The target is an HRDC domain-containing protein from the Chryseobacterium group.

Target sequence, whose residues take no prefix: MKVKVFQIRISEEFLTADQNAINDFLEENDVMNTNSKLIEDEMNYWSVLISYQEKKSKPVSSKAVPISEEELSEEEMIIYNKLKDWRSEKAKESQLPAYIIFHNAHLLSIAKQKPSNLEDLEQINGLGKSKTEKYGTEIIEVLENA

Starting antibody Fv, numbered sequentially along its heavy (H:) and light (L:) chains: VH: EVQLVESGGGLVQPGKSLKLSCEASGFNINEKAMHWVRQAPGRGLESVAYISNFGSTIKYADAVKGRFTVSRDNAKNLLFLQMNILKSEDTAMYYCARQTRSLQYWGQGTMVTVSS VL: DIQMTQSPSSLPASLGDRVTINCQASQDVSNALNWYQQKPGKAPKLLIYYKTKLADGVPSRFSGSGSGRDSSFTISSLESEDIGSYYCQQDRTSPVTFGPGTKLEIK

A model of the two together, with the target as the first chain:
């Protein structure tokens, strides 16, 4: 059993993004318990403590050895760096940690496989439908503009 | 700079086979998902076949499943559509198209007429 | 397969008119909806991708909008070169599927 803390900022700018982050986490994990408390500060937010267990993964037969940066070609490294830049800007806009947007492992796989559409993107390394719907067209734009 | 050129169309009798080719230039054919799309005379556009970059995913329209096969020759930069057991309903202009956010790059088409 | 519908099927209009074509998918396609123009005897040409984005080299009089399963394509001021057929298309799920088309004719 593991625990994680989320902040859900109460503002027009951030509320939807913060809710989406916790909802993505709930979709990816088996939640056992939640506790929440309203924190009044310069920006009010809900502090949410979640007790959870990682879901039993589907068979990992399609997930080969994790890709490292050393395995990328020169072209793939250029793409990977553009994806990291995109993630950094998205994280700043949302005031979320970069790993909530995408883990490095996801970006490495995207740079290697270069999916052409949302359906192919959705198939990469267990990327969920939720992340594909939120970010997929932006990812495809980065790949096509690289 | 990106160009796609179809060939191999023609007049063919029902029940026979035909193989279409699409030659790509300006990019490597294995780097992008590719589509075959057809248009019957006076009709709209209909997707026929899809092959992902590197070929890990292949999909077909229901009307052609089991009869048509899409493939690539990466060394020659060619996309193929093998059409078996042709029917009069398969009469159409056949286009190859490259996925770039959407189907931005199309060939000029090659006409396939299936008639007795 | 995702079914696509389009209206109107035929659209006569005068030069300078504002023209709107509607498209509906049988299910939500996210932003993966595109618009194509096809001239007689030619391959389709991409105009709008991802519902609202203008393809390279496409005049700004063309625009797209929509949400959920519904999308619209608009020509703000019709020009004589805009004669042709217009298709919406989804590429959220393979196989990609096209609307039945709208034939735009200038009176």
């Amino acid at each position: 059993m593991k625990v994680k803390v989320f902040q859900i900022r109460i503002s027009e700018e951030f509320l939807t993004a913060d809710q989406n982050a916790i909802n993505d986490f709930l979709e990816e994990n088996d939640v056992m318990n939640t506790n929440s408390k309203l924190i009044e500060d310069e920006m009010n937010y809900w502090s949410v403590l979640i007790s959870y267990q990682e879901k039993k993964s589907k068979p990992v037969s399609s997930k080969a050895v994790p890709i490292s940066e050393e395995e990328l070609s020169e072209e793939e490294m250029i793409i990977y760096n553009k994806l990291k830049d995109w993630r950094s800007e998205k994280a700043k806009e949302s005031q979320l940690p970069a790993y909530i947007i995408f883990h490095n492992a996801h970006l490495l796989s995207i740079a290697k496989q270069k999916p052409s559409n949302l359906e192919d993107l959705e198939q990469i390394n267990g990327l969920g439908k939720s992340k594909t719907e939120k970010y997929g067209t932006e990812i495809i734009e980065v790949l096509e503009n690289a | 700079e990106v160009q796609l050129v179809e060939s191999g169309g023609g007049l063919v009798q029902p029940g026979k086979s035909l193989k279409l080719s699409c030659e790509a230039s300006g990019f490597n054919i294995n780097e992008k998902a590719m589509h075959w799309v057809r248009q019957a005379p006076g009709r709209g556009l209909e997707s026929v076949a899809y092959i992902s970059n590197f070929g890990s995913t292949i999909k077909y329209a229901d009307a052609v499943k089991g009869r048509f096969t899409v493939s690539r020759d990466n060394a020659k930069n060619l996309l193929f559509l093998q059409m078996n057991i042709l029917k009069s309903e398969d009469t159409a202009m056949y286009y190859c198209a490259r996925q770039t956010r959407s189907l931005q790059y199309w060939g000029q088409g090659t006409m396939v007429t299936v008639s007795s | 397969d995702i079914q696509m519908t389009q209206s109107p099927s035929s659209l006569p209009a005068s030069l300078g008119d504002r023209v709107t074509i509607n498209c509906q998918a049988s299910q939500d396609v996210s932003n993966a909806l595109n618009w194509y123009q096809q001239k007689p005897g030619k391959a389709p040409k991409l105009l709008i991708y991802y519902k609202t984005k203008l393809a390279d080299g496409v005049p700004s009089r063309f625009s797209g909008s929509g949400s959920g399963r519904d999308s619209s394509f608009t020509i703000s001021s019709l020009e004589s070169e805009d004669i042709g057929s217009y298709y919406c298309q989804q590429d959220r799920t393979s196989p990609v599927t096209f609307g039945p088309g709208t034939k735009l004719e200038i009176k």

Every structure and outcome here is a computed prediction, not a laboratory measurement.

## Step 1

Problem: Is predicted binding impaired by H:Asn53Lys + L:Thr52Asn + L:Arg92Tyr?

Solution: Yes, severely, so the starting design remains the incumbent, the best so far. There, H:Asn53 in CDR-H2 hydrogen-bonds to the backbone of target Gln113 and Lys114. L:Arg92 in CDR-L3 rests against Leu118 and forms salt bridges with Glu122 and Glu133, while L:Thr52 in CDR-L2 has no steady contact. The variant cannot be placed reliably, and no single change can be blamed.

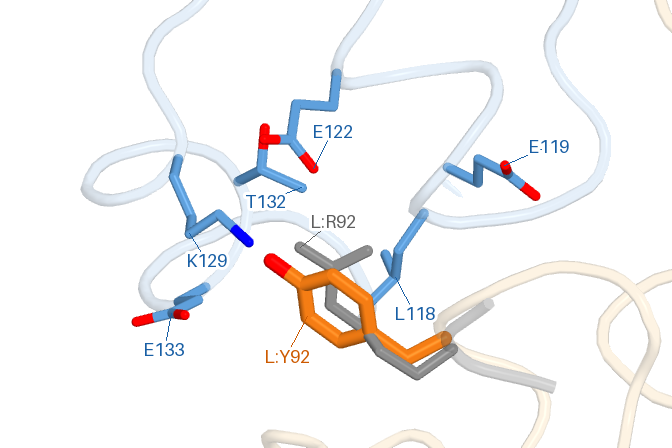
L:Arg92Tyr near target Leu118, Glu122 and Glu133, with the old side chain gray, the new one orange and target residues blue. Each close-up shows one of several predicted models, with close polar atoms joined by dashes; the text follows the consensus of the predictions, so the two can differ.

## Step 2

Problem: Is H:Gln99His + L:Tyr49Arg + L:Ser94His predicted to bind more strongly than the incumbent?

Solution: No, its predicted binding is weaker. In the incumbent, H:Gln99 in CDR-H3 lies against Ser116, framework residue L:Tyr49 touches and hydrogen-bonds to Glu141, and L:Ser94 in CDR-L3 hydrogen-bonds to Glu119. The replacements may fit these polar contacts poorly, but their placement is too uncertain to tell.

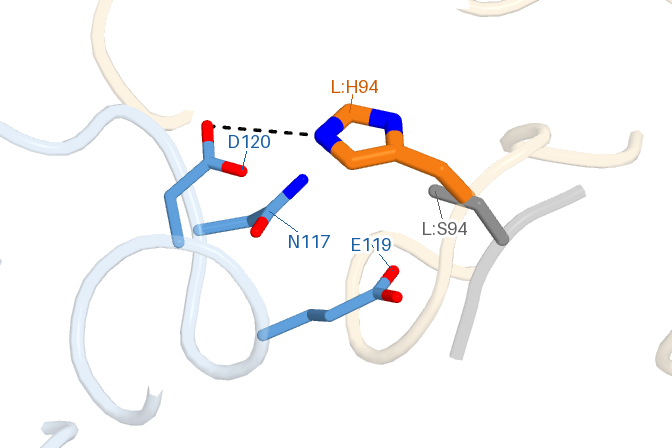
L:Ser94His beside target Asn117, Glu119 and Asp120.

## Step 3

Problem: Classify L:Arg92Ala + L:Thr93Ile as enhancing, reducing or neutral for predicted affinity.

Solution: Strongly affinity-reducing, as modelled. Alanine cannot reproduce the salt bridges of L:Arg92 and offers Leu118 much less surface. Its CDR-L3 neighbour L:Thr93 only grazes Glu119. Losing the long side chain is a plausible cause, though the changes come together and yield no dependable structure.

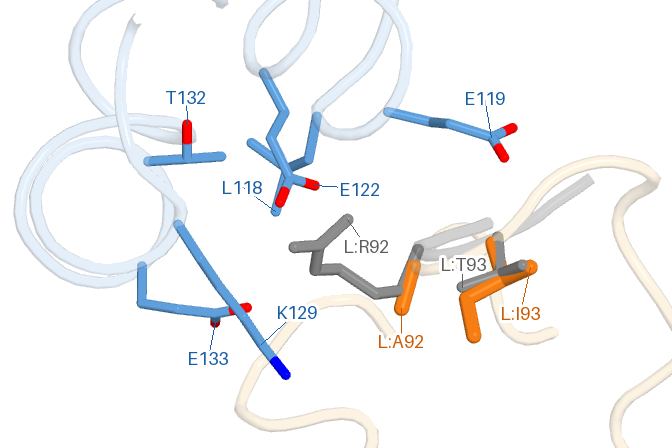
L:Arg92Ala + L:Thr93Ile laid onto the incumbent's pose, near target Leu118, Glu119, Glu122 and Glu133.

## Step 4

Problem: Is H:Ala33Ser predicted to strengthen or weaken binding?

Solution: Neither; predicted binding stays about the same, and the change is not kept. In CDR-H1, the alanine's backbone hydrogen-bonds to Ser116. Serine adds a hydroxyl and bonds to Asp120 instead, apparently an even trade.

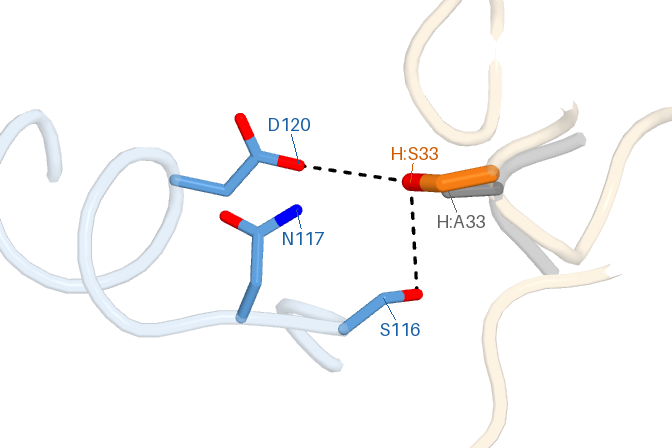
H:Ala33Ser with target Ser116, Asn117 and Asp120.

## Step 5

Problem: Comment on whether H:Ile58Thr favours or disfavours modelled binding.

Solution: It does neither, and the incumbent stays. This CDR-H2 position has no lasting target contact with either side chain. H:Asn53 gains a hydrogen bond to Ser116, without evident benefit.

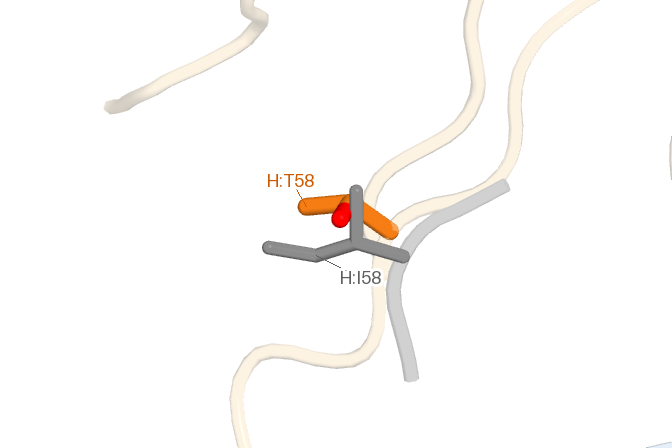
H:Ile58Thr, with no target residue close enough to draw.

## Step 6

Problem: Say whether L:Ser30Arg + L:Arg92Asn + L:Thr93Lys raises predicted binding.

Solution: It doesn't; predicted binding falls sharply. In the incumbent, L:Ser30 in CDR-L1 hydrogen-bonds to Glu133, L:Arg92 pairs with Glu122 and Glu133, and L:Thr93 brushes Glu119. The variant has no trustworthy placement, but the result suggests that extra positive charge is not enough to suit this acidic patch.

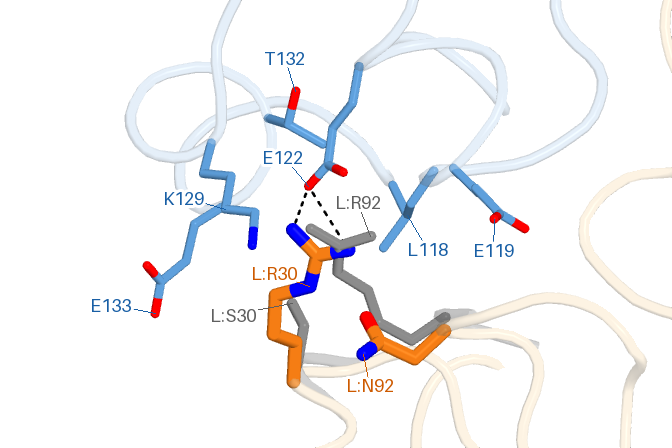
L:Ser30Arg + L:Arg92Asn near target Leu118, Glu122 and Glu133.

## Step 7

Problem: Is computed binding impaired by L:Asp91Glu + L:Thr93Trp?

Solution: Yes, it is predicted to be impaired. These CDR-L3 residues start with only marginal contacts, L:Asp91 with Asn117 and L:Thr93 with Glu119. Both replacements are larger and might crowd the loop, although there is no reliable structure to confirm this.

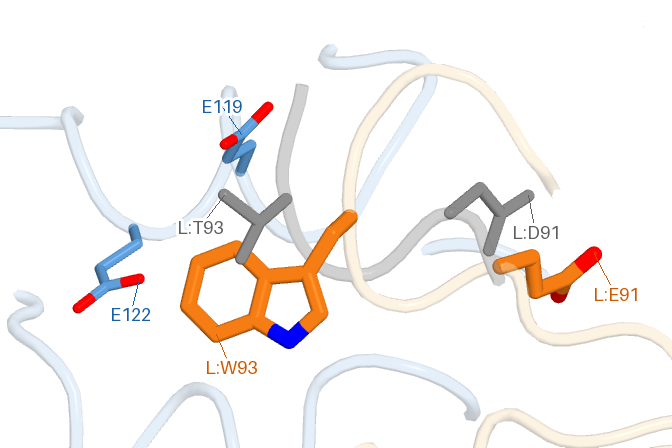
L:Asp91Glu + L:Thr93Trp with target Glu119 and Glu122.

## Step 8

Problem: Is L:Ser30His + L:Tyr49Arg expected to be a stronger binder than the incumbent?

Solution: No, it is expected to be far weaker. Both changes remove a hydroxyl-bearing residue that hydrogen-bonds to a glutamate: L:Ser30 to Glu133 and L:Tyr49 to Glu141. Where the new side chains settle is unclear. L:Tyr49Arg now appears in two losing combinations, which makes it suspect without isolating it.

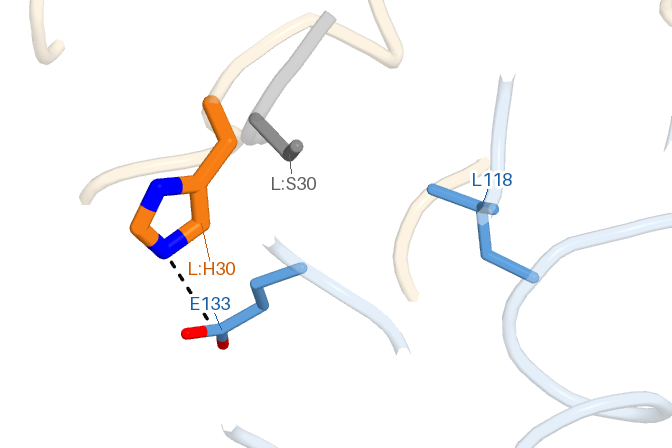
L:Ser30His near target Leu118 and Glu133.

## Step 9

Problem: Classify H:Ile29Val + H:Ala33Ser + H:Phe54Gly by its predicted effect on affinity.

Solution: Neutral in the prediction, so the starting design still stands. H:Ile29 in CDR-H1 has no steady contact, nor does valine. H:Ser33 keeps the backbone hydrogen bond to Ser116 and also bonds to it through its side chain. H:Phe54 in CDR-H2 merely skims Gln113, which may be why its ring seems dispensable here.

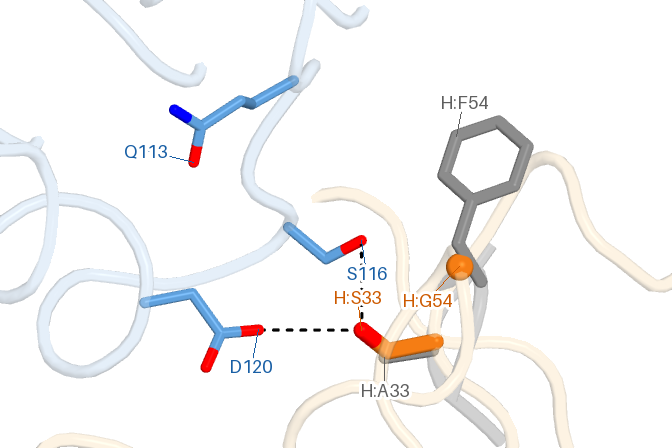
H:Ala33Ser + H:Phe54Gly with target Gln113, Ser116 and Asp120.

## Step 10

Problem: Is H:Ser52Lys + L:Asn31Asp predicted to strengthen or weaken binding?

Solution: Predicted to strengthen it, and both changes enter the incumbent. H:Ser52 in CDR-H2 scarcely reaches Asp120, whereas the longer lysine lies against that acidic residue and hydrogen-bonds to the Gln113 backbone. L:Asp31 in CDR-L1 only brushes Thr137, as asparagine does. The contacts point to the lysine, but it is not tested alone.

Elsewhere, L:Arg92 gains a backbone-to-backbone hydrogen bond with Glu119, and L:Thr93 settles against that residue. Some heavy-chain contacts with Ser116 and Asn117 disappear, and L:Asp28 comes near the like-charged Glu133.

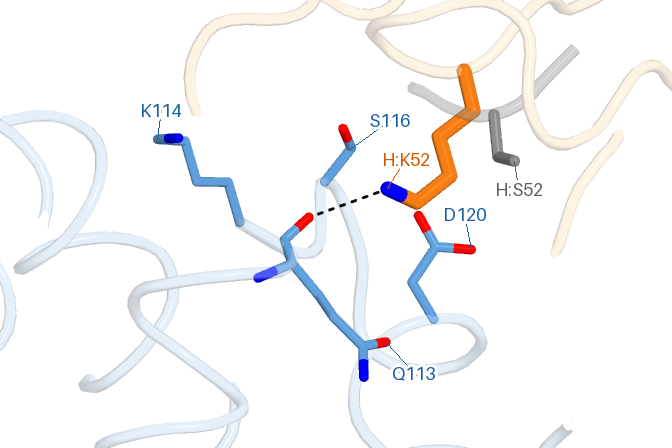
H:Ser52Lys among target Gln113, Lys114, Ser116 and Asp120.

## Step 11

Problem: Comment on whether H:Asn53Gln + H:Arg101Lys + L:Arg92Tyr favours or disfavours predicted binding.

Solution: It disfavours predicted binding and is dropped. H:Gln53 preserves the hydrogen bond to the Lys114 backbone. L:Tyr92 still covers Leu118 but trades salt bridges for a hydrogen bond to Glu122. In CDR-H3, H:Arg101 lies against Glu141 and Glu144 and forms a salt bridge with Glu141, while lysine makes only a backbone hydrogen bond to Glu144. H:Lys32 also loses its salt bridge to Glu144. Arginine's broad, flat tip may suit this acidic helix better, though the combination leaves that unproven.

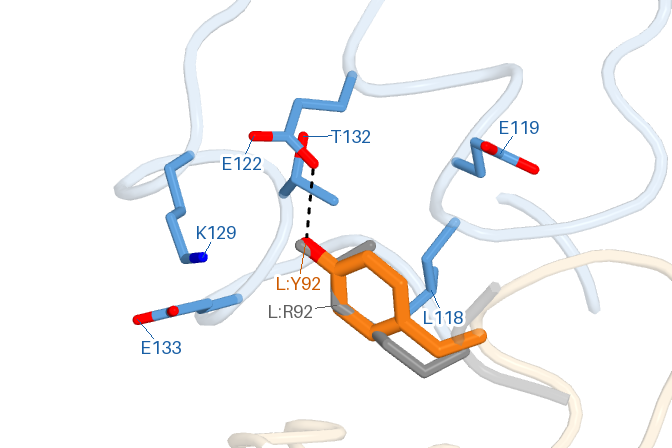
L:Arg92Tyr with target Leu118, Glu119, Glu122 and Glu133.

## Step 12

Problem: Say whether L:Arg92Tyr alone raises modelled binding.

Solution: It doesn't; modelled binding is flat, and arginine stays. Tyrosine retains the Leu118 packing and the backbone bond with Glu119, hydrogen-bonds to Glu122 and leans on Glu133. In this incumbent, a large side chain with a polar tip seems sufficient even without a charge.

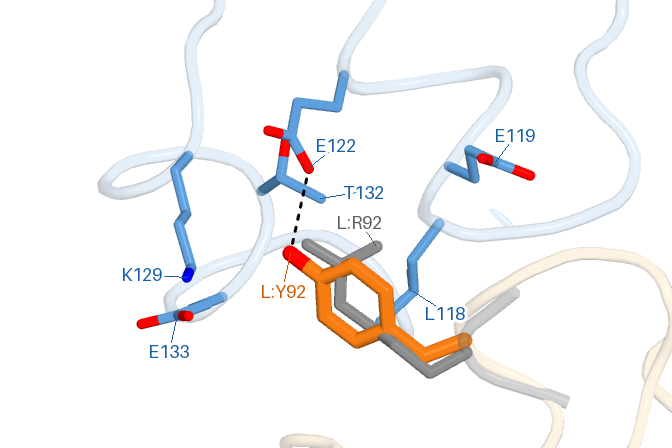
L:Arg92Tyr near target Leu118, Glu119, Glu122 and Glu133.

## Step 13

Problem: Is predicted binding impaired by L:Tyr49Arg alone?

Solution: Yes, the prediction worsens, and tyrosine stays. Arginine turns the hydrogen bond to Glu141 into a salt bridge, but H:Arg101 loses both its packing and its salt bridge there, and H:Lys32 loses its bridge to Glu144. The arginines may compete for one glutamate, so that an attractive new pair unsettles its surroundings. Steps 2 and 8 are consistent with this reading.

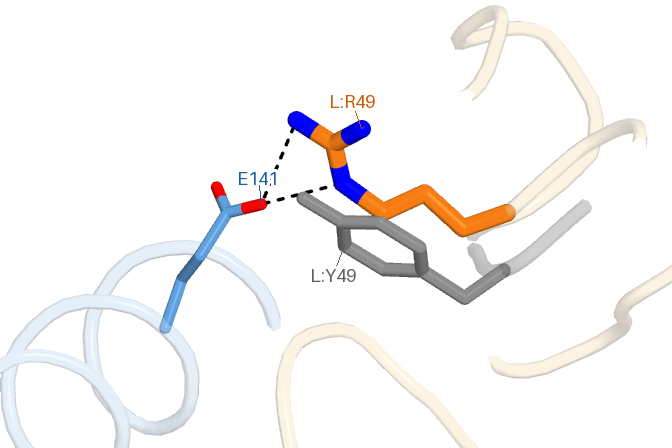
L:Tyr49Arg beside target Glu141.

## Step 14

Problem: Is the L:Thr52Asn variant a stronger predicted binder than the incumbent?

Solution: No, it is computed to be equivalent and is not kept. Neither residue steadily contacts the target. The salt bridge from H:Arg101 to Glu141 disappears here too, so its loss alone probably does not explain step 13. Two of the changes in step 1 now look harmless singly, casting suspicion on H:Asn53Lys, although the incumbent differs.

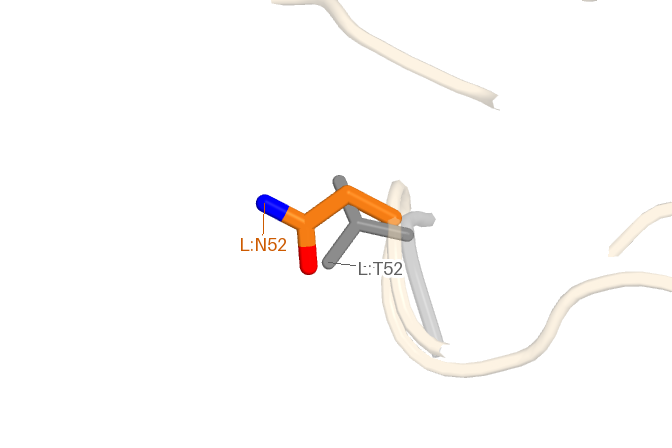
L:Thr52Asn, with no target residue near enough to show.

## Step 15

Problem: Classify H:Thr57Ile as enhancing, reducing or neutral for computed affinity.

Solution: Affinity-enhancing, as computed, and it joins the incumbent. Neither side chain at this CDR-H2 position holds a target contact, so direct contacts do not explain the gain. Elsewhere, H:Ala33 regains its backbone bond to Ser116, and H:Gln99 touches and hydrogen-bonds to Asn117, while CDR-L3 gives up some contacts with Asn117 and Glu119. The effect may be an indirect shift in how the loops sit.

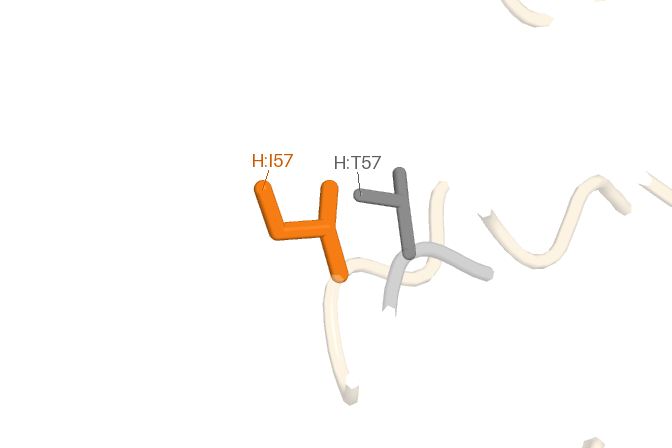
H:Thr57Ile, with no target residue within drawing range.

## Step 16

Problem: Is H:Phe54Gly + H:Thr100His + L:Asp91Ser predicted to strengthen or weaken binding?

Solution: Predicted to strengthen it, and all three changes are kept. H:Gly54 gives up a faint contact with Gln113, H:His100 in CDR-H3 rests on Glu144 as threonine does, and L:Ser91 still only grazes Asn117. H:Lys52 gains contacts with Pro115 and the Gln113 backbone, and H:Tyr50 switches its hydrogen bond from Asp120 to Ser116. The bonds from H:Lys32 to Glu144 and H:Ala33 to Ser116 are lost. Removing a negative charge near an acidic surface, or freeing CDR-H2 with glycine, could help, but no change can be credited individually.

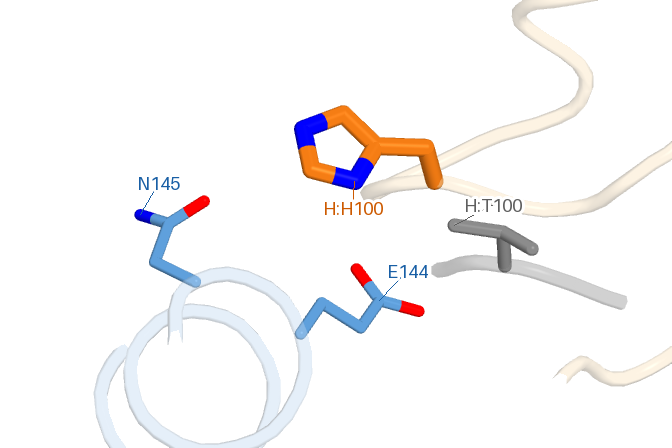
H:Thr100His beside target Glu144 and Asn145.

## What the predictions favour

The best design carries H:Ser52Lys + H:Phe54Gly + H:Thr57Ile + H:Thr100His + L:Asn31Asp + L:Asp91Ser. Its predicted binding is far better than that of the start, and its interface is modelled with moderate confidence.

Final sequence: VH: EVQLVESGGGLVQPGKSLKLSCEASGFNINEKAMHWVRQAPGRGLESVAYIKNGGSIIKYADAVKGRFTVSRDNAKNLLFLQMNILKSEDTAMYYCARQHRSLQYWGQGTMVTVSS VL: DIQMTQSPSSLPASLGDRVTINCQASQDVSDALNWYQQKPGKAPKLLIYYKTKLADGVPSRFSGSGSGRDSSFTISSLESEDIGSYYCQQSRTSPVTFGPGTKLEIK

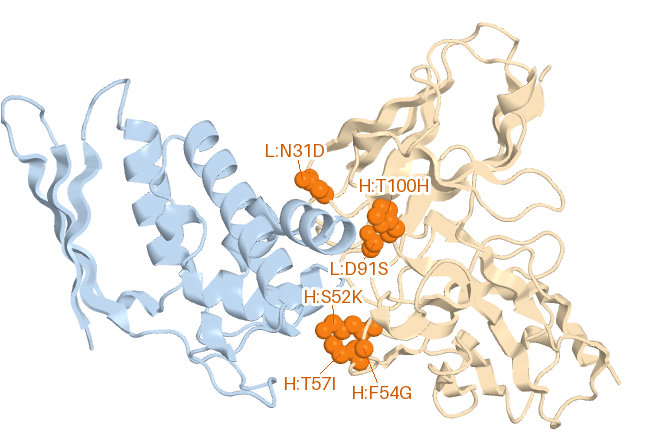
The whole final complex, with the target pale blue, the binder pale orange and the side chains that differ from the start as orange spheres.

The predictions favour polar contacts along the target's stretch from Gln113 to Ser116. The long H:Lys52 reaches the Gln113 backbone while lying against Pro115 and Asp120, H:Asn53 bonds to the Lys114 backbone, and H:Tyr50 and H:Gln99 bond to Ser116. H:Ile57 helps without a steady contact of its own.

On the acidic helices, they favour well-placed basic and hydroxyl-bearing residues. H:Lys59 and L:Ser94 engage Glu119. Position L:92 appears to need a large side chain, arginine or tyrosine, that covers Leu118 and reaches Glu122. H:Arg101, L:Tyr49, L:Tyr50 and L:Lys53 surround Glu141, and H:His100 rests on Glu144.

The clearest change to avoid is L:Tyr49Arg. On the weaker evidence of combined changes, the predictions also disfavour shortening L:Arg92, enlarging L:Ser30, L:Thr93 or L:Ser94, and replacing H:Asn53 or H:Arg101. Acidic as this site is, it appears to reward positive charge only where the side chain also fits among its neighbours.